Target, the bacterial conjugal transfer protein TrbM: MKNTVITAVLLCAFAAGTAHAEEKADPNDPCVMVLCLAGKLDGSSPVECDPMYKSFMSIRKKNKHGFLPNHTADARKKKLNECPAADAGTVNKIISSFGRLKSF

Starting binder, a nanobody numbered sequentially along its chain: QVQLQESGGGLVQAGGSLRLSCAASGSNFRIVVAGWYRQAPGKQRELVAVIYDDVPGYADSVKGRFTISRDNAKNTVYLQMDSLRPEDTAVYYCNAIIRGSSSGMYWGQGTQVTVSS

Modelled complex:
Amino acid sequence: MKNTVITAVLLCAFAAGTAHAEEKADPNDPCVMVLCLAGKLDGSSPVECDPMYKSFMSIRKKNKHGFLPNHTADARKKKLNECPAADAGTVNKIISSFGRLKSF
Amino acid sequence: QVQLQESGGGLVQAGGSLRLSCAASGSNFRIVVAGWYRQAPGKQRELVAVIYDDVPGYADSVKGRFTISRDNAKNTVYLQMDSLRPEDTAVYYCNAIIRGSSSGMYWGQGTQVTVSS
């Protein structure tokens, strides 16, 4: 959300209740997408990541003959690489496991 | 229930160092992937460091100055920040994906880092 300074006053996130610590992540944020998909590689698929999984899977390439797995993987890799902090090895593992899938 | 508690922020002069900690409270879980985001006034939140399977990744703006690490025994993720610059001034948030009895995606409440020139 806004870059509201979360001051020391908000150290008690529970007490403040209104601290924006629970701001929902943008499903199209490539960095959150990397975190969610890396977790999925290791068997952790929390429901909070479902929008990110859906967003990732919505990236698809096809032609008149159908789904194009290799082009889809390339487009998905390009999306994940929009995250500056994403490690190339981690992105490659994600794409190797999930990049060619039609669905989870 | 897992909660992430950040600590280690504060005021430091340019060229100085700070070490941020993000401790996950609870038992019978592990941190699968964790990251540090920052948000400066008037700017978008950005992921500056991430660690998965003990492999770190860094934004170009912090490479060589920041080091992310983790201590599995303490369920804690660290961000060592060296050679700090005024442009590093921001609220720093940790974010983690947890596996175990309380699987989920969690965010800390944020800790302020202020670097004076």

The site spans the target's helical L35, A38 and L41, a loop running from G43 to P46, and a stretch from P84 to K93. The binder starts with V33, V50, Y52 and I97 against the nonpolar helix residues, CDR3 along the loop, and D53 paired with the target's K93. All structures and binding effects here are computed, not measured. Each variant is built on and compared with the current lead, initially the starting binder.

If the binder carried P to E at position 56, would its predicted binding get stronger?

Result: No, it would weaken sharply. This CDR2 proline only grazes the target's D87, and the variant has no reliable pose. Charge repulsion or a looser backbone might contribute, but so slight a contact explains little.

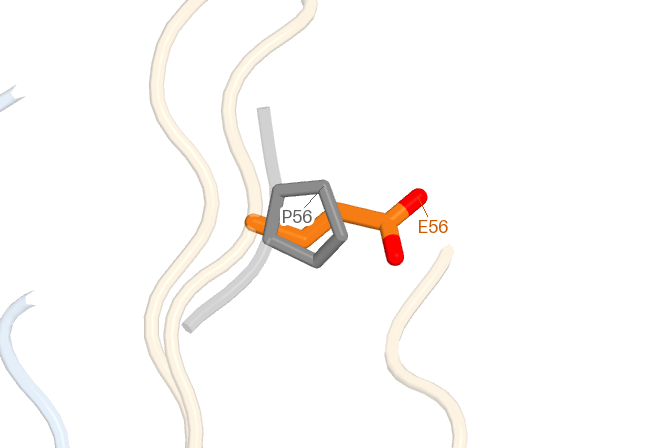
P to E at position 56, with no target residue near enough to draw; close-ups show old side chains gray, new ones orange and target residues blue. In every panel, a dashed line is a polar contact in that particular model; the text follows the consensus of the predictions, so the two can differ.

Suppose only predicted gains are worth making. Does a variant with Y to T at position 52, V to W at 55, P to E at 56 and N to F at 95 qualify?

Result: It doesn't; predicted binding falls steeply, and no dependable pose emerges. The binder's Y52 ring, which rests on the target's A38 and L41, is gone, while the other three positions had only marginal contacts. No single change can be blamed.

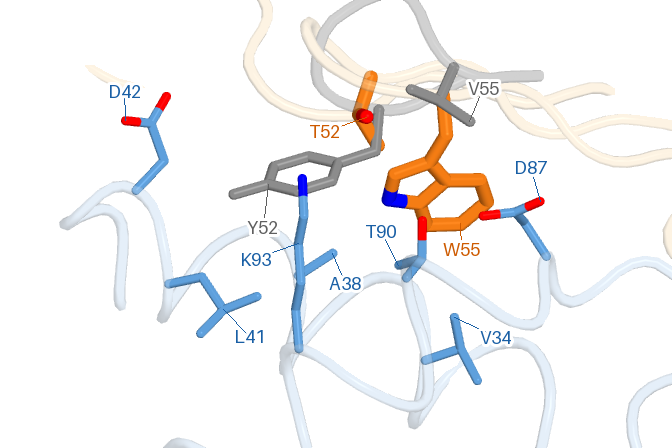
V to W at 55 and Y to T at 52, laid onto the earlier pose, near target A38, L41, D87 and T90.

Is a variant with V to R at position 55, Y to V at 58, R to L at 99 and G to H at 104 predicted to bind more strongly?

Result: No, it appears comparable. The binder's R55 forms a salt bridge with the target's D87 but sits near the like-charged K93. In CDR3, H104 hydrogen-bonds to the target's E48, while L99 loses arginine's bond to the D42 backbone. Gains and losses may cancel, and the lead stays.

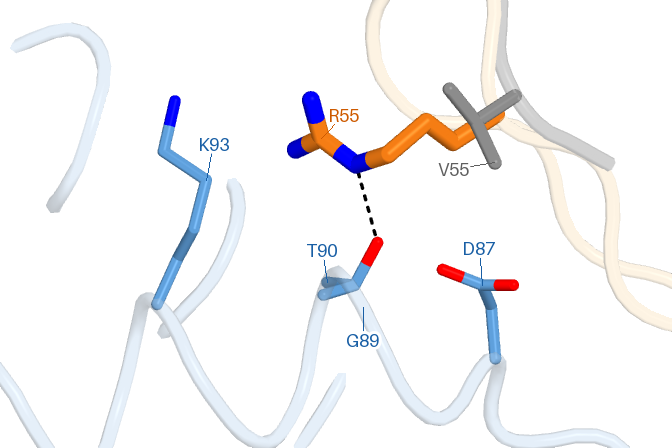
V to R at 55, with target D87, G89, T90 and K93.

Does I to S at position 97 cost anything in predicted binding?

Result: Yes, a great deal, and the model cannot place the variant confidently. This CDR3 isoleucine lies against the target's L35 and P46. Small, polar serine probably cannot fill that greasy space.

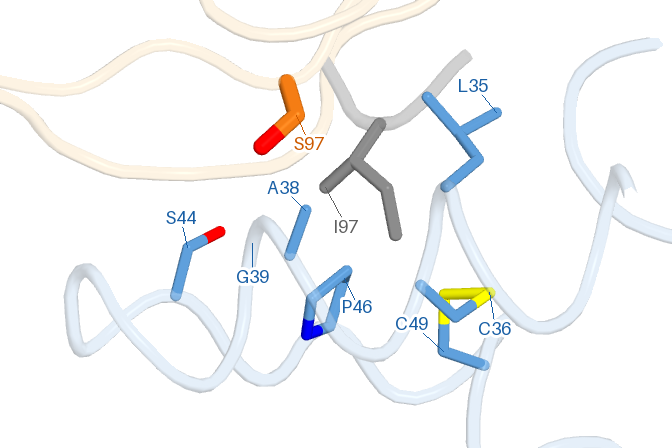
I to S at 97, with target residues including L35 and P46.

How would you describe the impact of V to H at position 32, Y to L at 52, I to P at 97 and I to E at 98?

Result: Strongly negative, by prediction, with no trustworthy pose. All four binder positions held contacts: V32 with the target's D42, Y52 with A38 and L41, I97 with L35 and P46, and the I98 backbone with S44. Disturbing so many together may be too much.

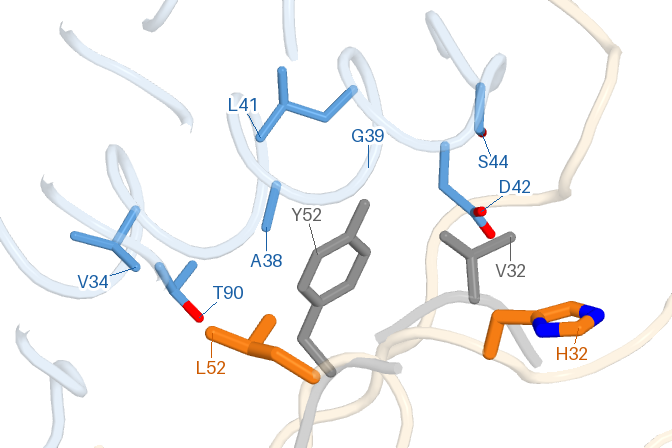
Y to L at 52 and V to H at 32, near target A38, L41 and D42.

What would you expect from Y to H at position 58?

Result: Expect roughly unchanged binding. The tyrosine brushes the target's P84 and A85, and the histidine variant makes a backbone-to-backbone hydrogen bond with A85. That bond needs no particular side chain, which may be why the swap matters little. It is not kept.

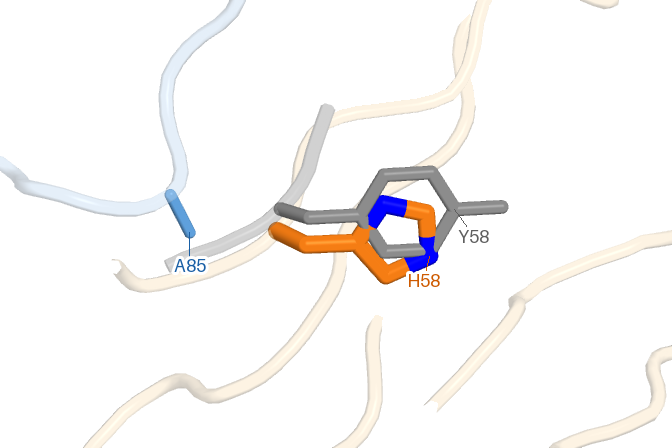
Y to H at 58, with target A85.

With V to M at position 33, I to V at 98, R to K at 99 and M to F at 105, would binding get stronger?

Result: No, it is predicted to weaken greatly, and the pose becomes uncertain. The binder's V33 sat against the target's L35 and A38, I98 and R99 bonded to S44 and D42, and M105 lay on E48. The longer methionine might crowd the helix, though nothing isolates it.

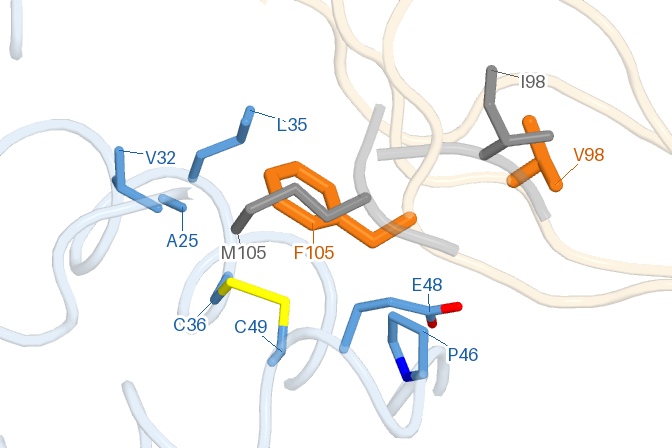
M to F at 105 and I to V at 98, with target residues including P46 and E48.

Does Y to T at position 52, alone, qualify as an improvement?

Result: It doesn't; predicted binding goes down. Tyrosine covers the target's A38 and L41, whereas threonine only skims A38 and T90. The shorter side chain apparently cannot reach across this nonpolar patch.

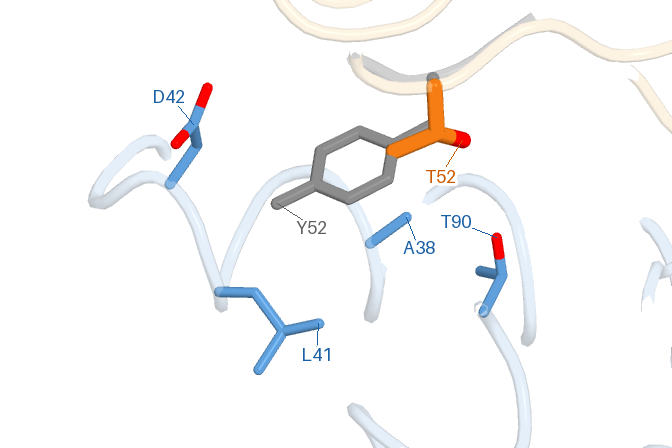
Y to T at 52, with target A38, L41, D42 and T90.

Is the variant with S to T at position 103 predicted to bind more strongly?

Result: Yes, much more strongly, and it becomes the current lead. This CDR3 serine had no stable contact, but threonine nestles against the target's S44 and P46. Its extra methyl group plausibly seats the loop better. The binder's R99 also gains a hydrogen bond to S44, and W107 meets the target's E22.

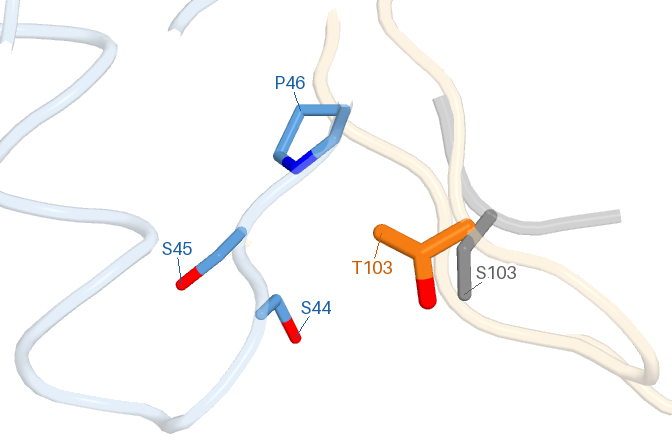
S to T at 103, with target S44, S45 and P46.

Do Y to P at position 52 and G to A at 57 cost anything?

Result: Yes, much predicted binding is lost. Proline gives up the target's A38 and L41 and merely grazes T90, although the binder's A57 now presses on D87. The binder's D53 loses its salt bridge to K93 and Y58 its backbone bond to A85, suggesting a wider disturbance of CDR2.

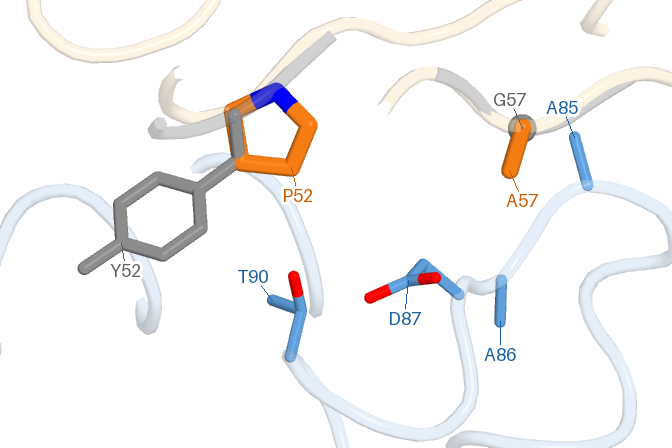
Y to P at 52 and G to A at 57, the old binder laid onto the new pose, near target A85, D87 and T90.

What is the impact of A to M at position 59 with M to N at 105?

Result: Very negative, the prediction suggests, with no settled pose. The binder's A59 lightly touched the target's P84 and A85, and M105 lay along E48. Either added bulk at 59 or a shorter, polar residue at 105 could be responsible.

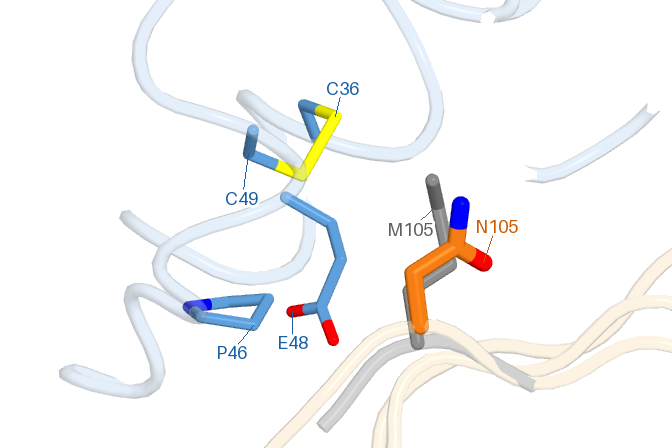
M to N at 105, laid onto the earlier pose, with target C36, P46, E48 and C49.

What would you expect from Y to W at position 58, A to S at 59, N to R at 95 and T to Y at 103?

Result: Expect far weaker binding; no convincing pose is found. Larger residues replace the binder's Y58 beside the target's A85, N95 near L35, and T103 on S44 and P46. Crowding is possible, but the effects cannot be separated.

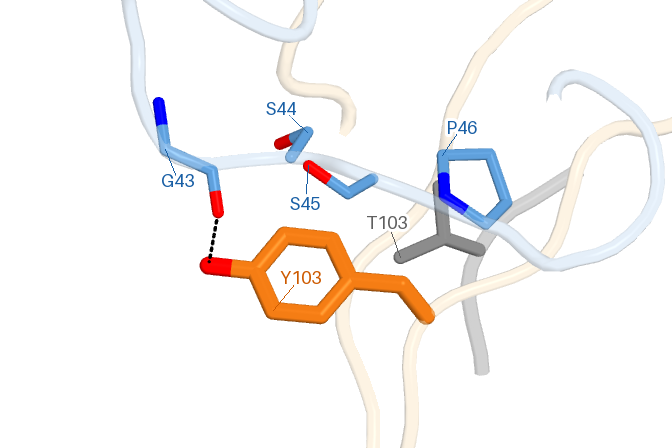
T to Y at 103, with target G43, S44, S45 and P46.

If the binder carried V to L at position 33 and Y to I at 58, would binding get stronger?

Result: No, computed binding drops heavily, and the placement is unreliable. The binder's V33 contacts the target's L35, and Y58 bonds to the A85 backbone. Position 58 accepted histidine earlier, so suspicion leans toward the larger leucine at 33, though isoleucine at 58 is untested alone.

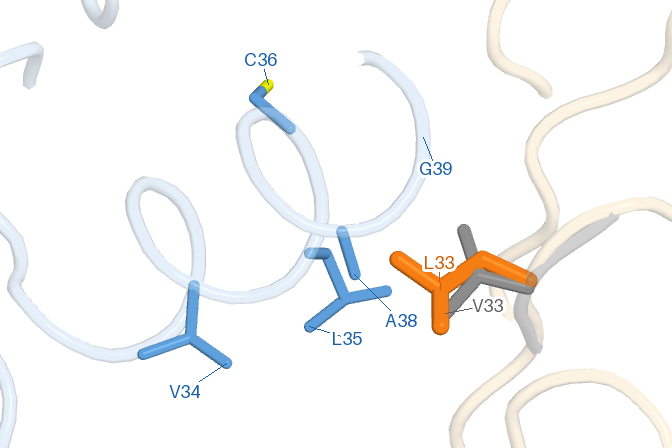
V to L at 33, laid onto the earlier pose, with target residues including L35 and A38.

Does Y to F at position 52 with R to K at 99 qualify as an improvement?

Result: It qualifies; predicted binding goes up, and both changes enter the current lead. Phenylalanine keeps the ring on the target's A38 and L41, where a hydroxyl seems unnecessary. Lysine gives up arginine's hydrogen bonds to the target's G43 and S44, so the contacts do not readily explain the gain.

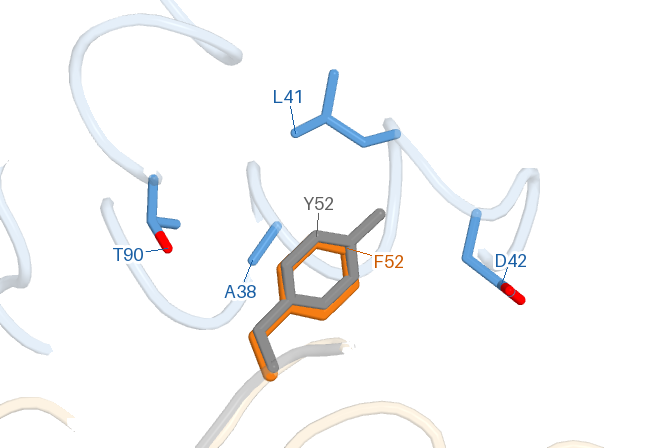
Y to F at 52, with target A38, L41, D42 and T90.

Is the variant with T to Y at position 103, alone, predicted to bind more strongly?

Result: No, it appears weaker. Tyrosine keeps the contacts with the target's S44 and P46 and adds a hydrogen bond to the S45 backbone. However, the binder's framework Y37 and L47 leave the target's L35, and D53 loses K93. The big ring may win local contacts by nudging the rest out of place.

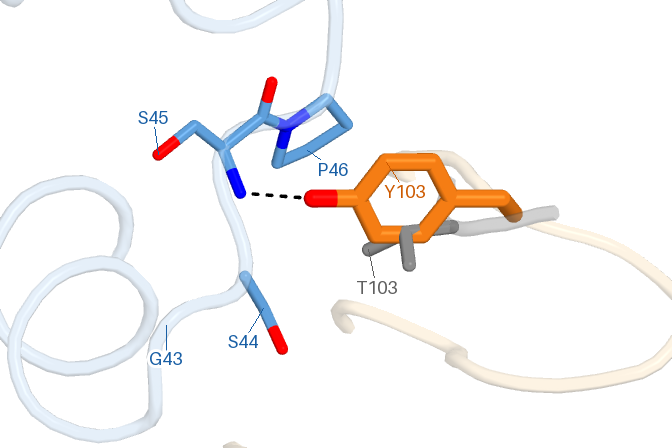
T to Y at 103, with target G43, S44, S45 and P46.

Does F to E at position 52 cost anything?

Result: Yes, the predicted loss is large, and the binder shifts. Glutamate abandons the target's A38 and L41 for a hydrogen bond to T90 and a salt bridge to K93, which the binder's D53 loses. These polar links seem a poor trade for covering the nonpolar patch.

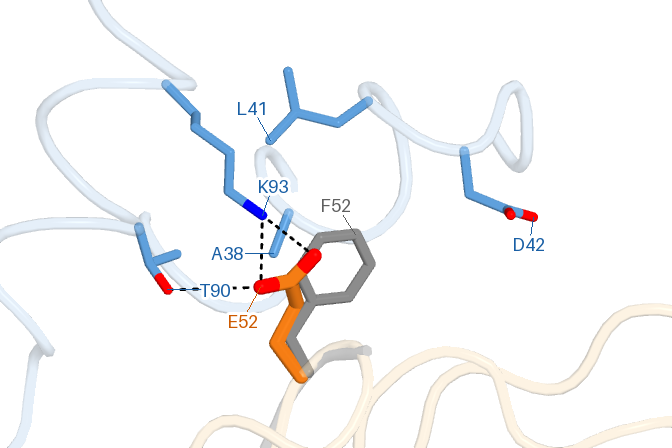
F to E at 52, with target A38, L41, T90 and K93.

How would you describe the impact of F to S at position 29, V to D at 55, P to E at 56 and N to R at 95?

Result: Positive, by prediction, and all four join the current lead. The binder's D55 touches the target's G89 and adds a salt bridge to K93, despite lying near the acidic D87. The binder's F52 gains contact with T90, while S29 makes no lasting contact and E56 and R95 only faint ones. The new bridge is a plausible contributor, but is not isolated. E56 hurt on its own in the starting binder, so its context evidently matters.

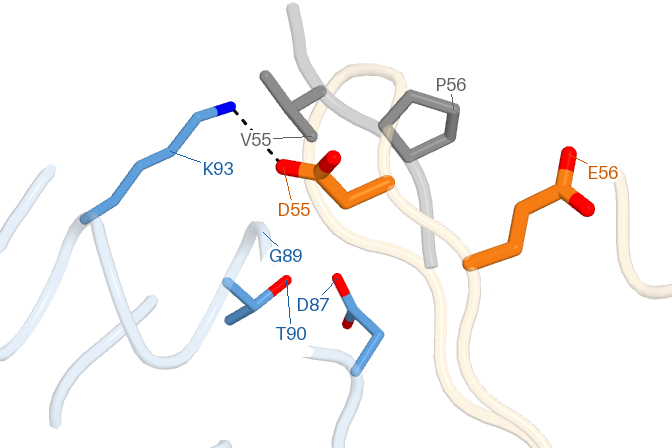
V to D at 55 and P to E at 56, with target D87, G89, T90 and K93.

What would you expect from R to S at position 95 with K to R at 99?

Result: Expect much weaker binding. The binder's R99 gains a salt bridge and a backbone hydrogen bond with the target's D42, but D53 loses K93. Serine at 95 gives up arginine's light contacts with the target's A25 and V32. Holding D42 apparently does not offset those losses.

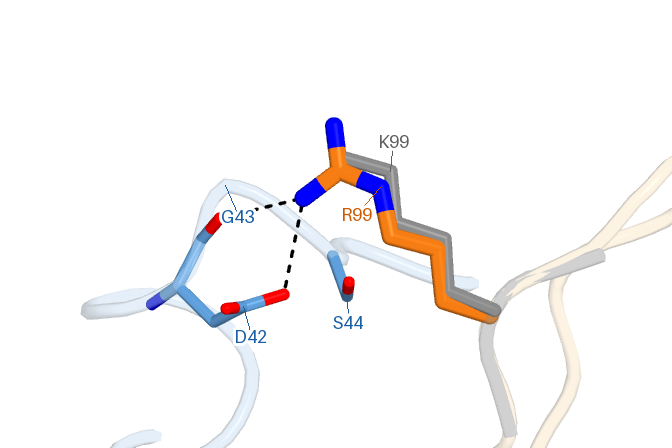
K to R at 99, with target D42, G43 and S44.

With R to N at position 30, E to P at 56, G to D at 57 and T to I at 103, would binding get stronger?

Result: No, it is predicted to weaken considerably. The binder's N30 loses arginine's salt bridge to the target's D42, D57 puts negative charge against D87, and Y58 loses its bond to A85. I103 keeps threonine's contacts with the target's S44 and P46, so the charge changes are likelier causes.

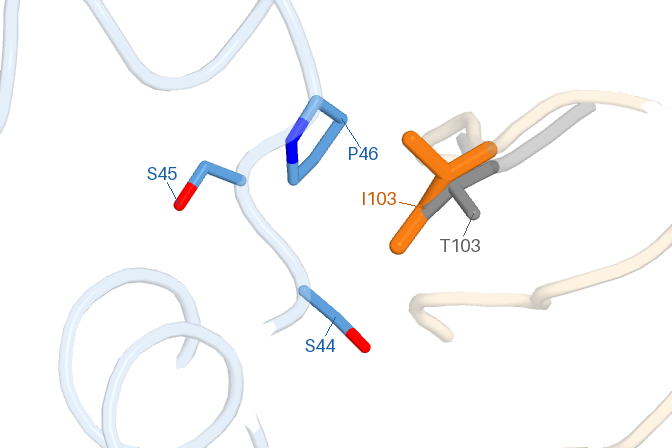
T to I at 103, with target S44, S45 and P46.

The best design overall combines S to T at 103, Y to F at 52, R to K at 99, F to S at 29, V to D at 55, P to E at 56 and N to R at 95. It has a confidently modelled interface and is predicted to bind far more strongly than the start.

Final sequence: QVQLQESGGGLVQAGGSLRLSCAASGSNSRIVVAGWYRQAPGKQRELVAVIFDDDEGYADSVKGRFTISRDNAKNTVYLQMDSLRPEDTAVYYCRAIIKGSSTGMYWGQGTQVTVSS

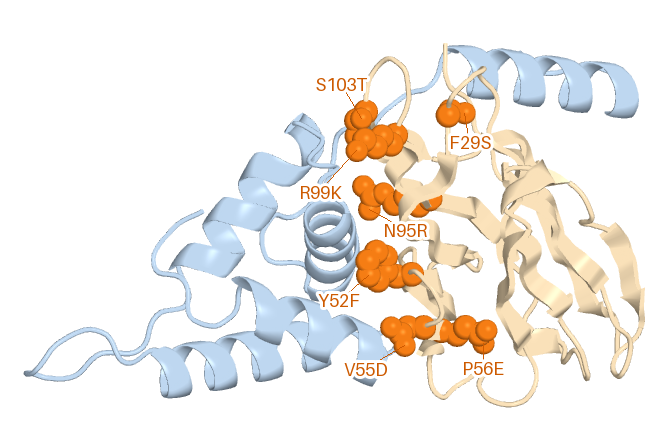
The final complex, with the target pale blue, the binder pale orange and the changed side chains as orange spheres.

The predictions favor nonpolar cover for this target's helix: an aromatic ring at binder position 52 over A38 and L41, and a compact valine at 33 against L35 and A38, supported by framework Y37 and L47. The target's loop favors isoleucine at 97 against P46 and threonine at 103 against S44 and P46, the clearest single gain.

Around that core, the favored design pairs the binder's D53 and D55 with the target's K93, and R30 with D42, while the backbone at 58 bonds to A85. Every modelled loss of the bridge from D53 accompanies weaker predicted binding. The predictions argue against small or charged residues at 52, serine at 97 and tyrosine at 103, and, less certainly, against larger residues at 33 or an acid at 57. A new hydrogen bond or salt bridge appears to be of little use when it displaces these contacts.